Scientist: A tryptophan stands out on one strand of this site, on the fibronectin type-III domain of human ephrin type-A receptor 6. The binder is a nanobody, numbered sequentially along its chain, not by an antibody scheme.

The target sequence is: APSLIGVVRKDWASQNSIALSWQAPAFSNGAILDYEIKYYEKEHEQLTYSSTRSKAPSVIITGLKPATKYVFHIRVRTATGYSGYSQKFEFETGDE

The starting nanobody is: EVQLVESGGGLVQAGGSLRLSCVASGITDSLLFMAWYRQPPGNERDWVATIIVDLPLYADSVKGRFTVSRDNAKNTLYLQMNSLEPEDTATYYCWDQLNQIWGQGTLVTVSS

This is the structural model for those sequences.
């Protein structure tokens, strides 16, 4: 299986968006197809759990609430399967 | 309506350089979350470079050779491609991630 995504950075945030980047896994057992980003509002995990995909080691998540903490974790998909999820990272949107 | 138009492609010998341009028109806030992709003949569209505000990110295959940049006064995204290799032959597309819009593509052919 591919190695885990290690560090996820918040590159930018607005009141309703967060842009993230990370490094590709050190070992991947084949070509990387995409990344799956799962996230949720910290205070409402079960109600707000969502996912999106990106071919790049980066993503912008839109439609978020201002001044709100979100939790993210990421896995990589290869032809041979998925990695485990990264550790969870908490990032906050900006104020209004 | 936002539209993206790429230009600057052409035929170049290996080792050469090209600069691609992507001009945005229509109602745009800014070119904050833009990317370049390429589609080699007969293959899927692959990620090349992304610019997030002022942070550039590059695919491993182009690091050190390609530079993405933006000129907000001209609503233009650039891709400077140096040390071109035959494997760089592809149609290059710009991508506006926020608006989910692709350009029409510009063909780059790198001869050996």
């Amino acid at each position: 299986a591919p190695s885990l995504i290690g560090v996820v950075r918040k590159d930018w945030a607005s009141q309703n968006s967060i842009a993230l980047s990370w490094q590709a896994p050190a070992f991947s057992n084949g070509a990387i197809l995409d990344y799956e980003i799962k996230y949720y509002e910290k205070e409402h995990e079960q109600l707000t759990y969502s996912s999106t995909r990106s071919k790049a080691p980066s993503v912008i998540i839109t439609g978020l609430k201002p001044a709100t903490k979100y939790v993210f974790h990421i896995r990589v998909r290869t032809a041979t399967g998925y990695s485990g999820y990264s550790q969870k990272f908490e990032f906050e949107t900006g104020d209004e | 309506e936002v539209q993206l138009v790429e230009s600057g492609g052409g035929l170049v010998q290996a080792g050469g350089s090209l600069r691609l341009s992507c001009v945005a028109s229509g109602i745009t806030d800014s070119l904050l979350f833009m990317a370049w992709y390429r589609q080699p003949p007969g293959n899927e569209r692959d990620w090349v470079a992304t610019i997030i505000v002022d942070l550039p990110l590059y695919a491993d295959s182009v690091k050190g050779r390609f530079t993405v940049s933006r000129d907000n006064a001209k609503n233009t995204l650039y891709l400077q491609m140096n040390s071109l290799e035959p494997e760089d032959t592809a149609t290059y597309y710009c991508w506006d991630q926020l608006n989910q819009i692709w350009g029409q593509g510009t063909l780059v052919t790198v001869s050996s």

How do they meet?

Colleague: The target's Trp12 touches the binder's Phe33 in CDR1 and Val53 in CDR2. Phe33 and CDR3's Gln97 rest on target Ile60, and CDR2's Leu55 lies against target Asp11. From the framework, Glu44 forms a salt bridge with target Lys55, Arg45 makes a backbone hydrogen bond to it, and Trp47 covers target Ala56 and Pro57. All structures and binding effects here are computed, and would take experiments to confirm.

Scientist: Each round alters the template, the best design so far. What does p.Leu55Pro do in CDR2?

Colleague: Predicted affinity falls. Leucine lay against target Asp11, whereas the proline variant has no reliable pose. Proline restricts the backbone and lacks an amide hydrogen, which may disturb the loop.

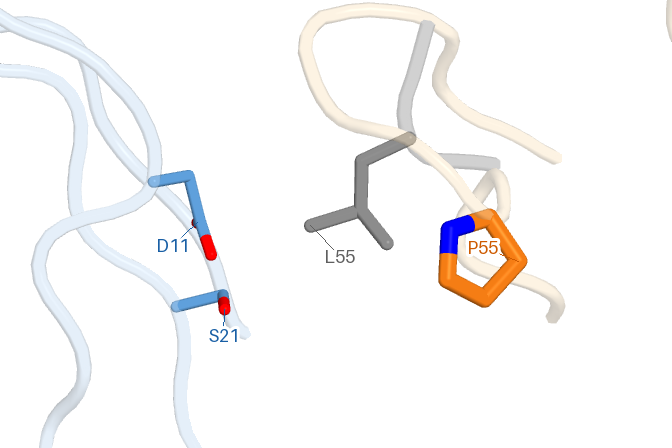
The swap p.Leu55Pro, overlaid on the template's pose near target Asp11 and Ser21, with the old side chain gray, the new one orange and target residues blue. Here and below, any dashes link polar atoms that lie close in one sampled model; the discussion ignores those that don't recur across predictions.

Scientist: And p.Phe33Lys/p.Val53Met, across CDR1 and CDR2?

Colleague: The pair is predicted to impair binding. Phe33 covered target Trp12 and Ile60, and Val53 touched Trp12; now the binder cannot be placed with confidence. A charge on that hydrophobic patch could be costly, but methionine may share the blame.

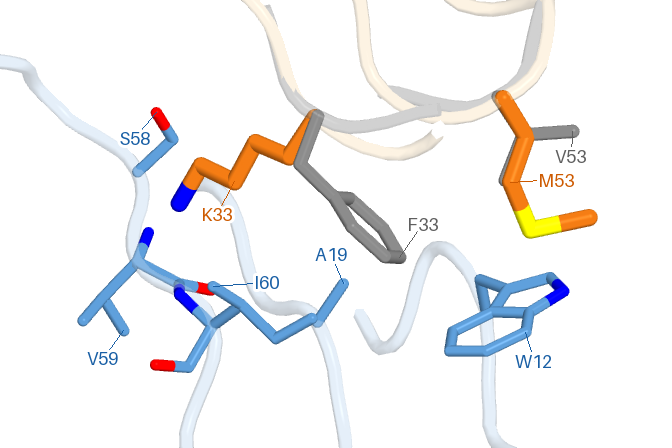
The swaps p.Phe33Lys/p.Val53Met, overlaid on the template's pose beside target Trp12 and Ile60.

Scientist: What about p.Phe33Tyr alone?

Colleague: It underperforms in silico, again with an uncertain pose. Tyrosine adds only a hydroxyl to the ring that met target Trp12 and Ile60, so the spot may lack room or a partner for a polar tip.

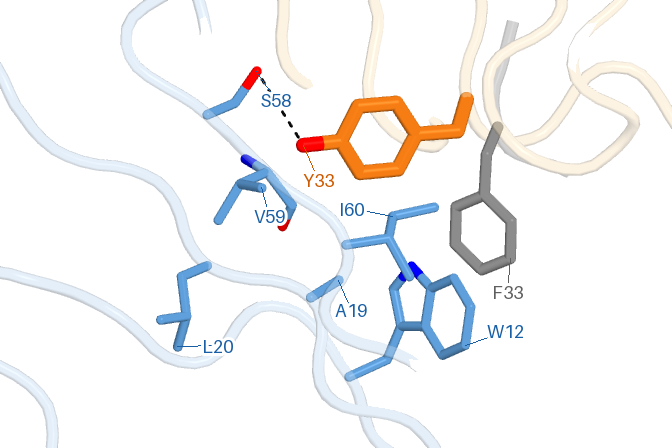
The swap p.Phe33Tyr among target Trp12, Ala19 and Ile60.

Scientist: How does p.Gln97Ala fare in CDR3?

Colleague: Predicted affinity rises, and it becomes the template. Glutamine pressed on target Ile60, which alanine only grazes. Elsewhere, the binder's Phe33 gains target Ser58 and Val59, and its Ile52 reaches Asp11, though Val53 leaves Trp12. Removing a long polar side chain seems to let the neighbors settle differently.

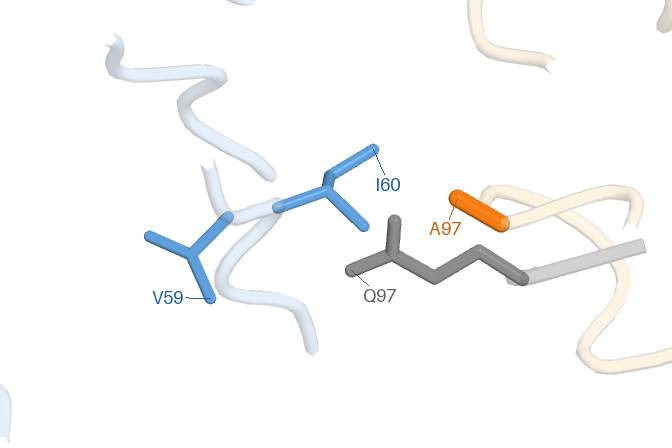
The swap p.Gln97Ala near target Val59 and Ile60.

Scientist: What comes of p.Phe33Leu/p.Leu55Arg?

Colleague: A predicted gain, and both swaps carry forward. Leu55 only brushed target Arg9, Asp11 and Ser21. Arginine makes a salt bridge to Asp11, hydrogen-bonds to Ser21 and lies along Arg9, despite their like charges. Leu33 keeps target Val59 and Ile60 but gives up Ala19 and Ser58, while the binder's Ala97 closes on Ile60. The polar bonds are a plausible cause, though this round cannot separate the swaps.

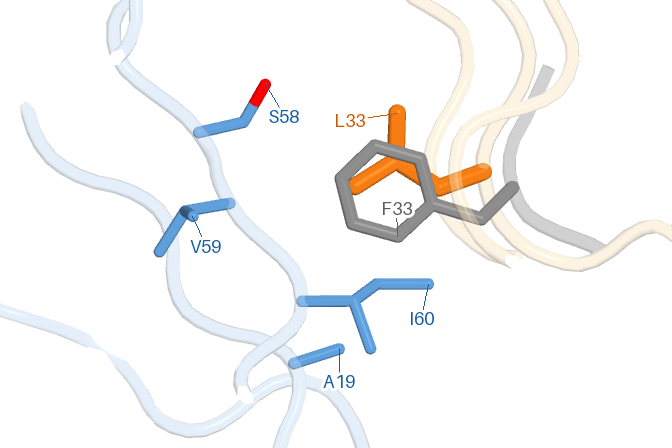
The swap p.Phe33Leu beside target Ala19, Ser58, Val59 and Ile60.

Scientist: Does p.Ile52Val in CDR2 change anything?

Colleague: Yes, predicted affinity falls. Both side chains rest on target Asp11, so the contacts don't explain it. Valine is one carbon smaller and may fill the space less well.

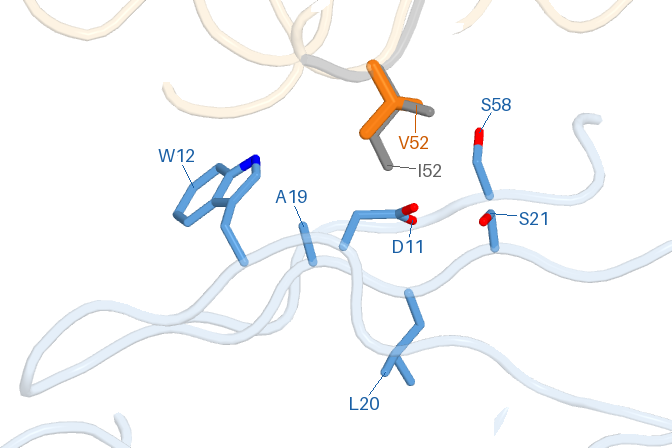
The swap p.Ile52Val near target Asp11, Ala19 and Leu20.

Scientist: And p.Ile52Arg, at the same position?

Colleague: That is a large predicted loss. Isoleucine sat against target Asp11; with arginine, no dependable pose emerges. A nearby acid is evidently not enough, perhaps because this long, charged side chain cannot fit where isoleucine did.

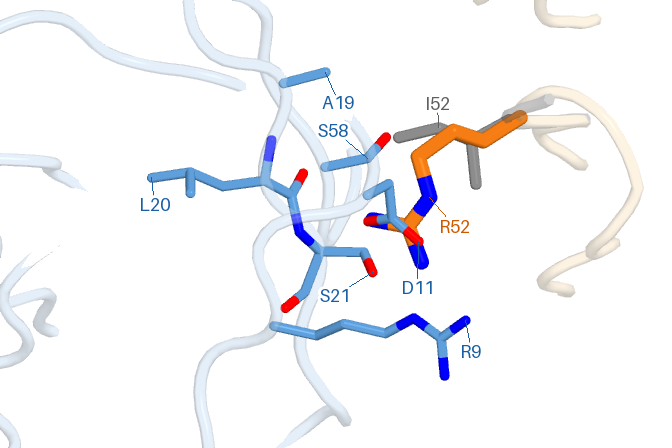
The swap p.Ile52Arg, overlaid on the template's pose near target Arg9, Asp11 and Ala19.

Scientist: What happens with p.Arg55Gln?

Colleague: It is predicted to impair binding. Glutamine hydrogen-bonds to target Arg9 and removes the repulsion there, but forfeits the Asp11 salt bridge and the Ser21 hydrogen bond. Arginine's bonds appear to be worth more than that repulsion costs.

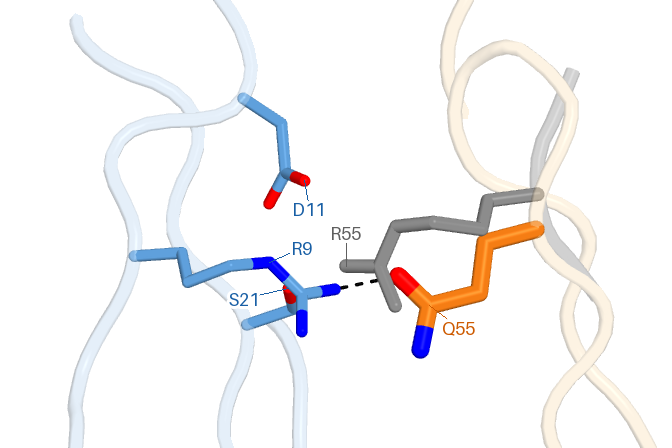
The swap p.Arg55Gln facing target Arg9, Asp11 and Ser21.

Scientist: How about p.Leu98Met in CDR3?

Colleague: Predicted affinity is essentially unchanged, so the template keeps leucine. Leucine touches target Ile60, and the more flexible methionine reaches Trp12 as well. An added contact need not bring a net benefit.

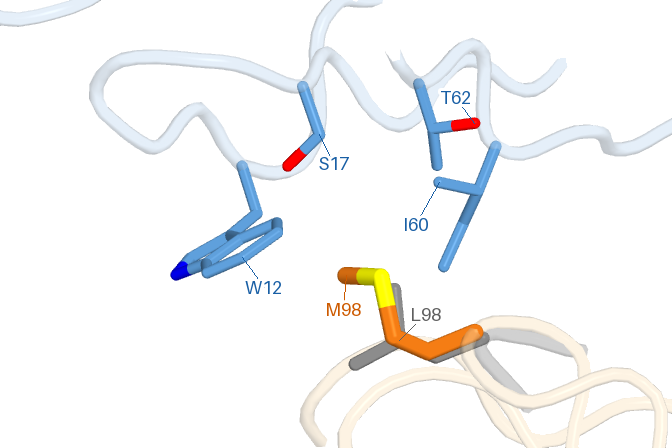
The swap p.Leu98Met near target Trp12 and Ile60.

Scientist: What does p.Leu33Ile do?

Colleague: It underperforms in silico. Leucine lay on target Val59 and Ile60, while isoleucine meets Trp12 instead. The binder's Leu98 also gains Trp12, but its Ala97 loses Ile60. The two isomers are similarly hydrophobic, so shape is the likely issue: branching next to the backbone may keep isoleucine off that strand.

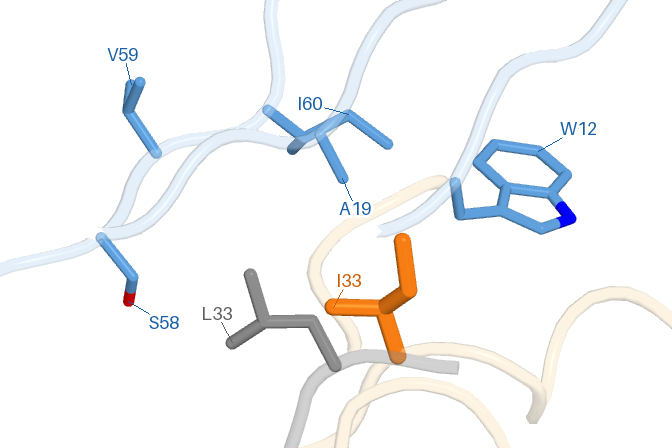
The swap p.Leu33Ile among target Trp12, Val59 and Ile60.

Scientist: And p.Leu32Ile/p.Leu98Arg, in CDR1 and CDR3?

Colleague: Predicted affinity rises sharply, and both join the template. Leu32 touched only target Trp12 and Leu98 only Ile60; now each new side chain spans both. Arginine's long aliphatic stem can pack there while its charged end presumably stays in water. The binder's Leu33 gains target Ser58 and its Val53 gains Asp11, although Ala97 slips off Ile60. Neither swap can take the credit alone.

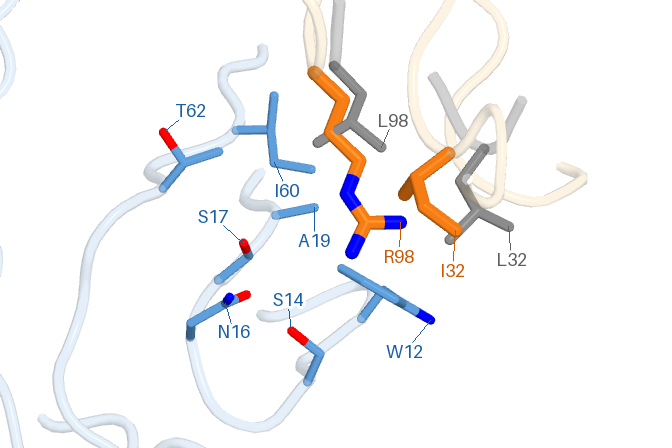
The swaps p.Leu32Ile/p.Leu98Arg around target Trp12 and Ile60.

Scientist: What of p.Thr50Ser/p.Arg55Asp, both in CDR2?

Colleague: A predicted loss. Thr50 only skimmed target Ala56 and Ser58, whereas serine hydrogen-bonds to Ser58, and the binder's Arg98 gains a hydrogen bond to target Asn16. But aspartate abandons arginine's bonds and puts negative charge beside target Asp11, probably the larger effect. The binder's Asp46 also loses a salt bridge to target Lys55, its Ile52 loses Ala19, and its Val53 loses Asp11.

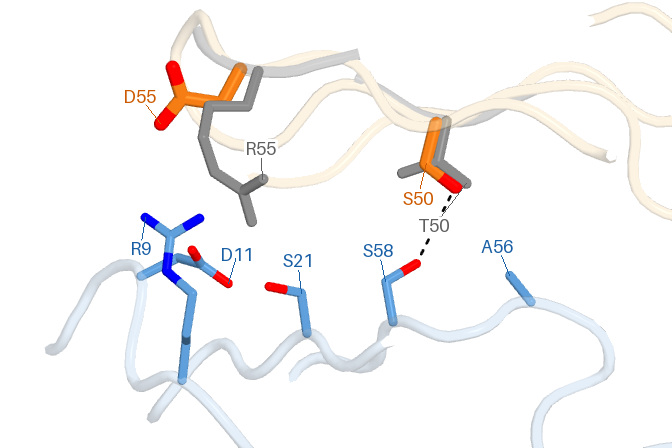
The swaps p.Thr50Ser/p.Arg55Asp near target Arg9, Asp11, Ser21 and Ser58.

Scientist: How does p.Arg55Tyr compare?

Colleague: Predicted affinity falls. Tyrosine still lies against target Arg9 but lacks the bonds to Asp11 and Ser21. The binder's Thr50 and Arg98 gain hydrogen bonds to target Ser58 and Asn16 respectively, while Ile52 leaves Ala19 and Val53 leaves Asp11. As with glutamine, engaging Arg9 seems a poor substitute for pairing with the acid.

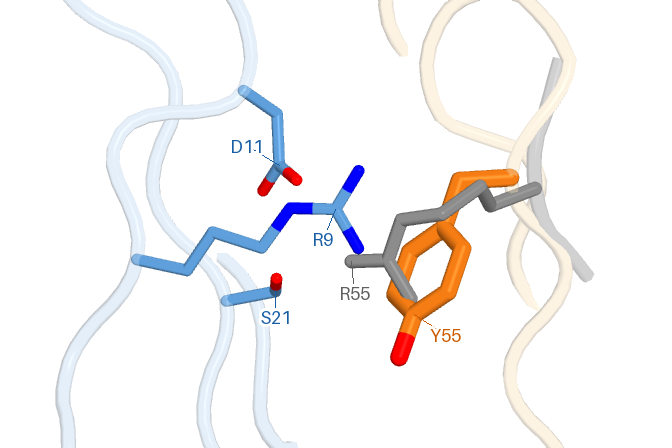
The swap p.Arg55Tyr facing target Arg9, Asp11 and Ser21.

Scientist: What follows from p.Ile32Leu/p.Ile52Leu?

Colleague: The pair is predicted to impair binding severely. Leu32 keeps target Trp12 but loses Ile60. Ile52 had come to span target Asp11, Ala19 and Leu20, and leucine retains only Asp11. The binder's Leu33 loses target Ser58 and its Val53 loses Asp11 and Trp12, though Ala97 regains Ile60. Merely moving two branch points appears to loosen the packing widely, with each swap's share unknown.

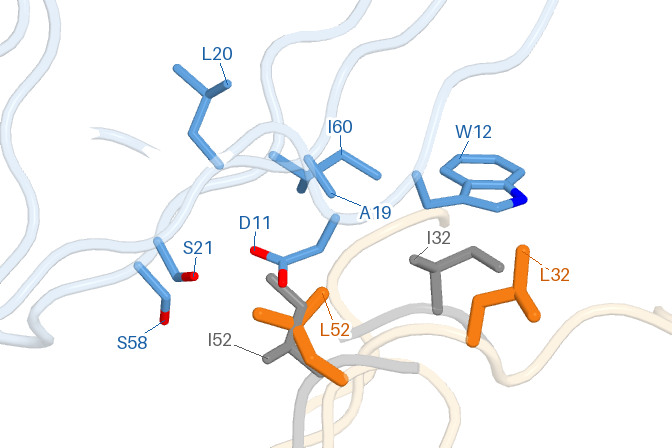
The swaps p.Ile32Leu/p.Ile52Leu near target Asp11, Trp12, Ala19, Leu20 and Ile60.

Scientist: And two aromatics, p.Leu33Phe/p.Arg98Phe?

Colleague: They underperform in silico. Each ring keeps its predecessor's contacts, with Phe33 adding target Ala19 and Phe98 adding Thr62. Yet the binder's Ile32 loses target Ile60, its Ile52 loses Ala19, and its Val53 loses Asp11. The rings may gain their surface by displacing well-fitted neighbors.

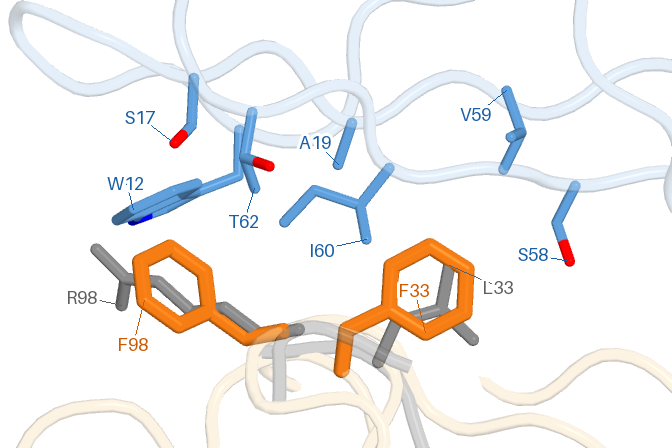
The swaps p.Leu33Phe/p.Arg98Phe near target Trp12, Ala19, Ile60 and Thr62.

Scientist: What is the result of p.Ile52Asp/p.Ala97Pro?

Colleague: Predicted affinity falls steeply. Ile52 covered target Asp11, Ala19 and Leu20, and Ala97 was just within reach of Ile60; the variant has no trustworthy pose. Aspartate could be repelled by Asp11 and proline could distort CDR3, and either might suffice.

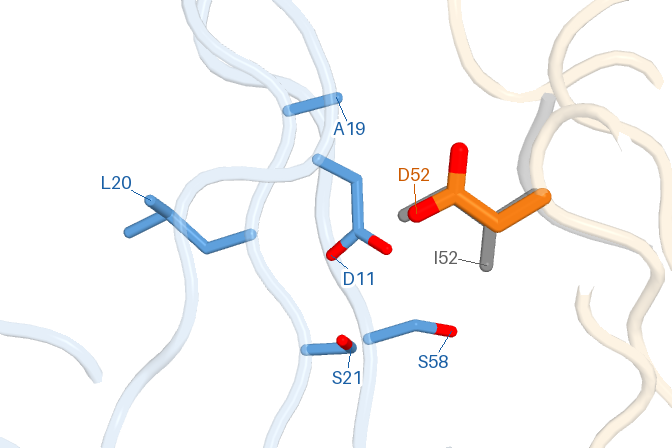
The swap p.Ile52Asp, overlaid on the template's pose near target Asp11, Ala19 and Leu20.

Scientist: What about p.Ile52Lys?

Colleague: It brings a large predicted loss, and the binder's placement becomes uncertain. Like arginine, lysine could in principle pair with target Asp11. However, isoleucine also packs against Ala19 and Leu20, which suggests a snug, largely nonpolar space unsuited to a charge.

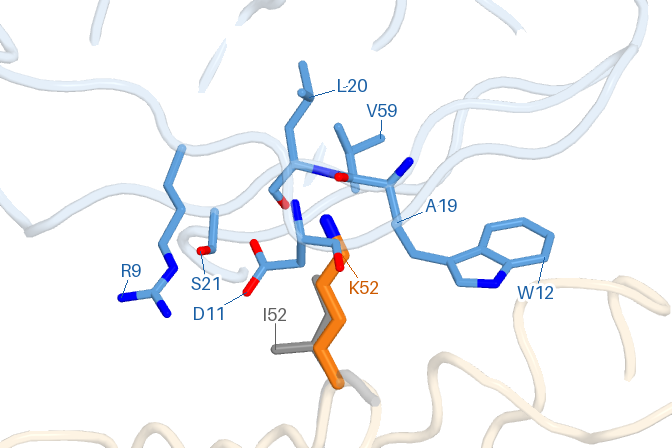
The swap p.Ile52Lys, overlaid on the template's pose near target Asp11, Ala19 and Leu20.

Scientist: Which design comes out best overall?

Colleague: The template carrying p.Leu32Ile/p.Phe33Leu/p.Leu55Arg/p.Gln97Ala/p.Leu98Arg. It far outperforms the starting nanobody in silico, and its interface is modelled with confidence.

Its sequence is: EVQLVESGGGLVQAGGSLRLSCVASGITDSLILMAWYRQPPGNERDWVATIIVDRPLYADSVKGRFTVSRDNAKNTLYLQMNSLEPEDTATYYCWDARNQIWGQGTLVTVSS

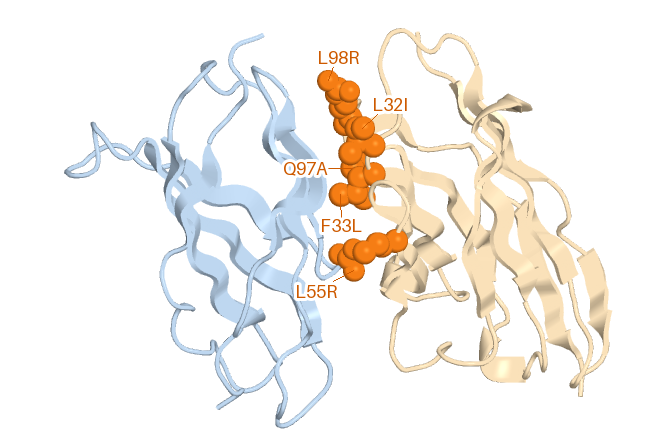
The final complex, with the target pale blue, the binder pale orange and the side chains that differ from the start as orange spheres.

Scientist: So what does this target want from a binder?

Colleague: The predictions favor closely fitted aliphatic packing around the target's Trp12 and Ile60. The binder's Ile32 and Arg98 each span both, though their benefit appears only as a pair. Leu33 lies along target Ser58, Val59 and Ile60, and a small alanine is preferred to glutamine at binder position 97.

In CDR2, they favor isoleucine at 52, against target Asp11, Ala19 and Leu20, with Val53 on Asp11 and Trp12. Position 55 suits arginine, which reaches both target Asp11 and Ser21. The framework, never varied here, holds the target's loop: Glu44, Arg45 and Asp46 engage Lys55, and Trp47 covers Lys55 through Pro57.

They disfavor charge or a smaller side chain at binder position 52, tyrosine or isoleucine at 33, and replacements at 55 that give up the salt bridge. Variants with proline at 55 or 97, or phenylalanine at both 33 and 98, also do worse in silico. Here the shape of a side chain seems to matter more than its bulk.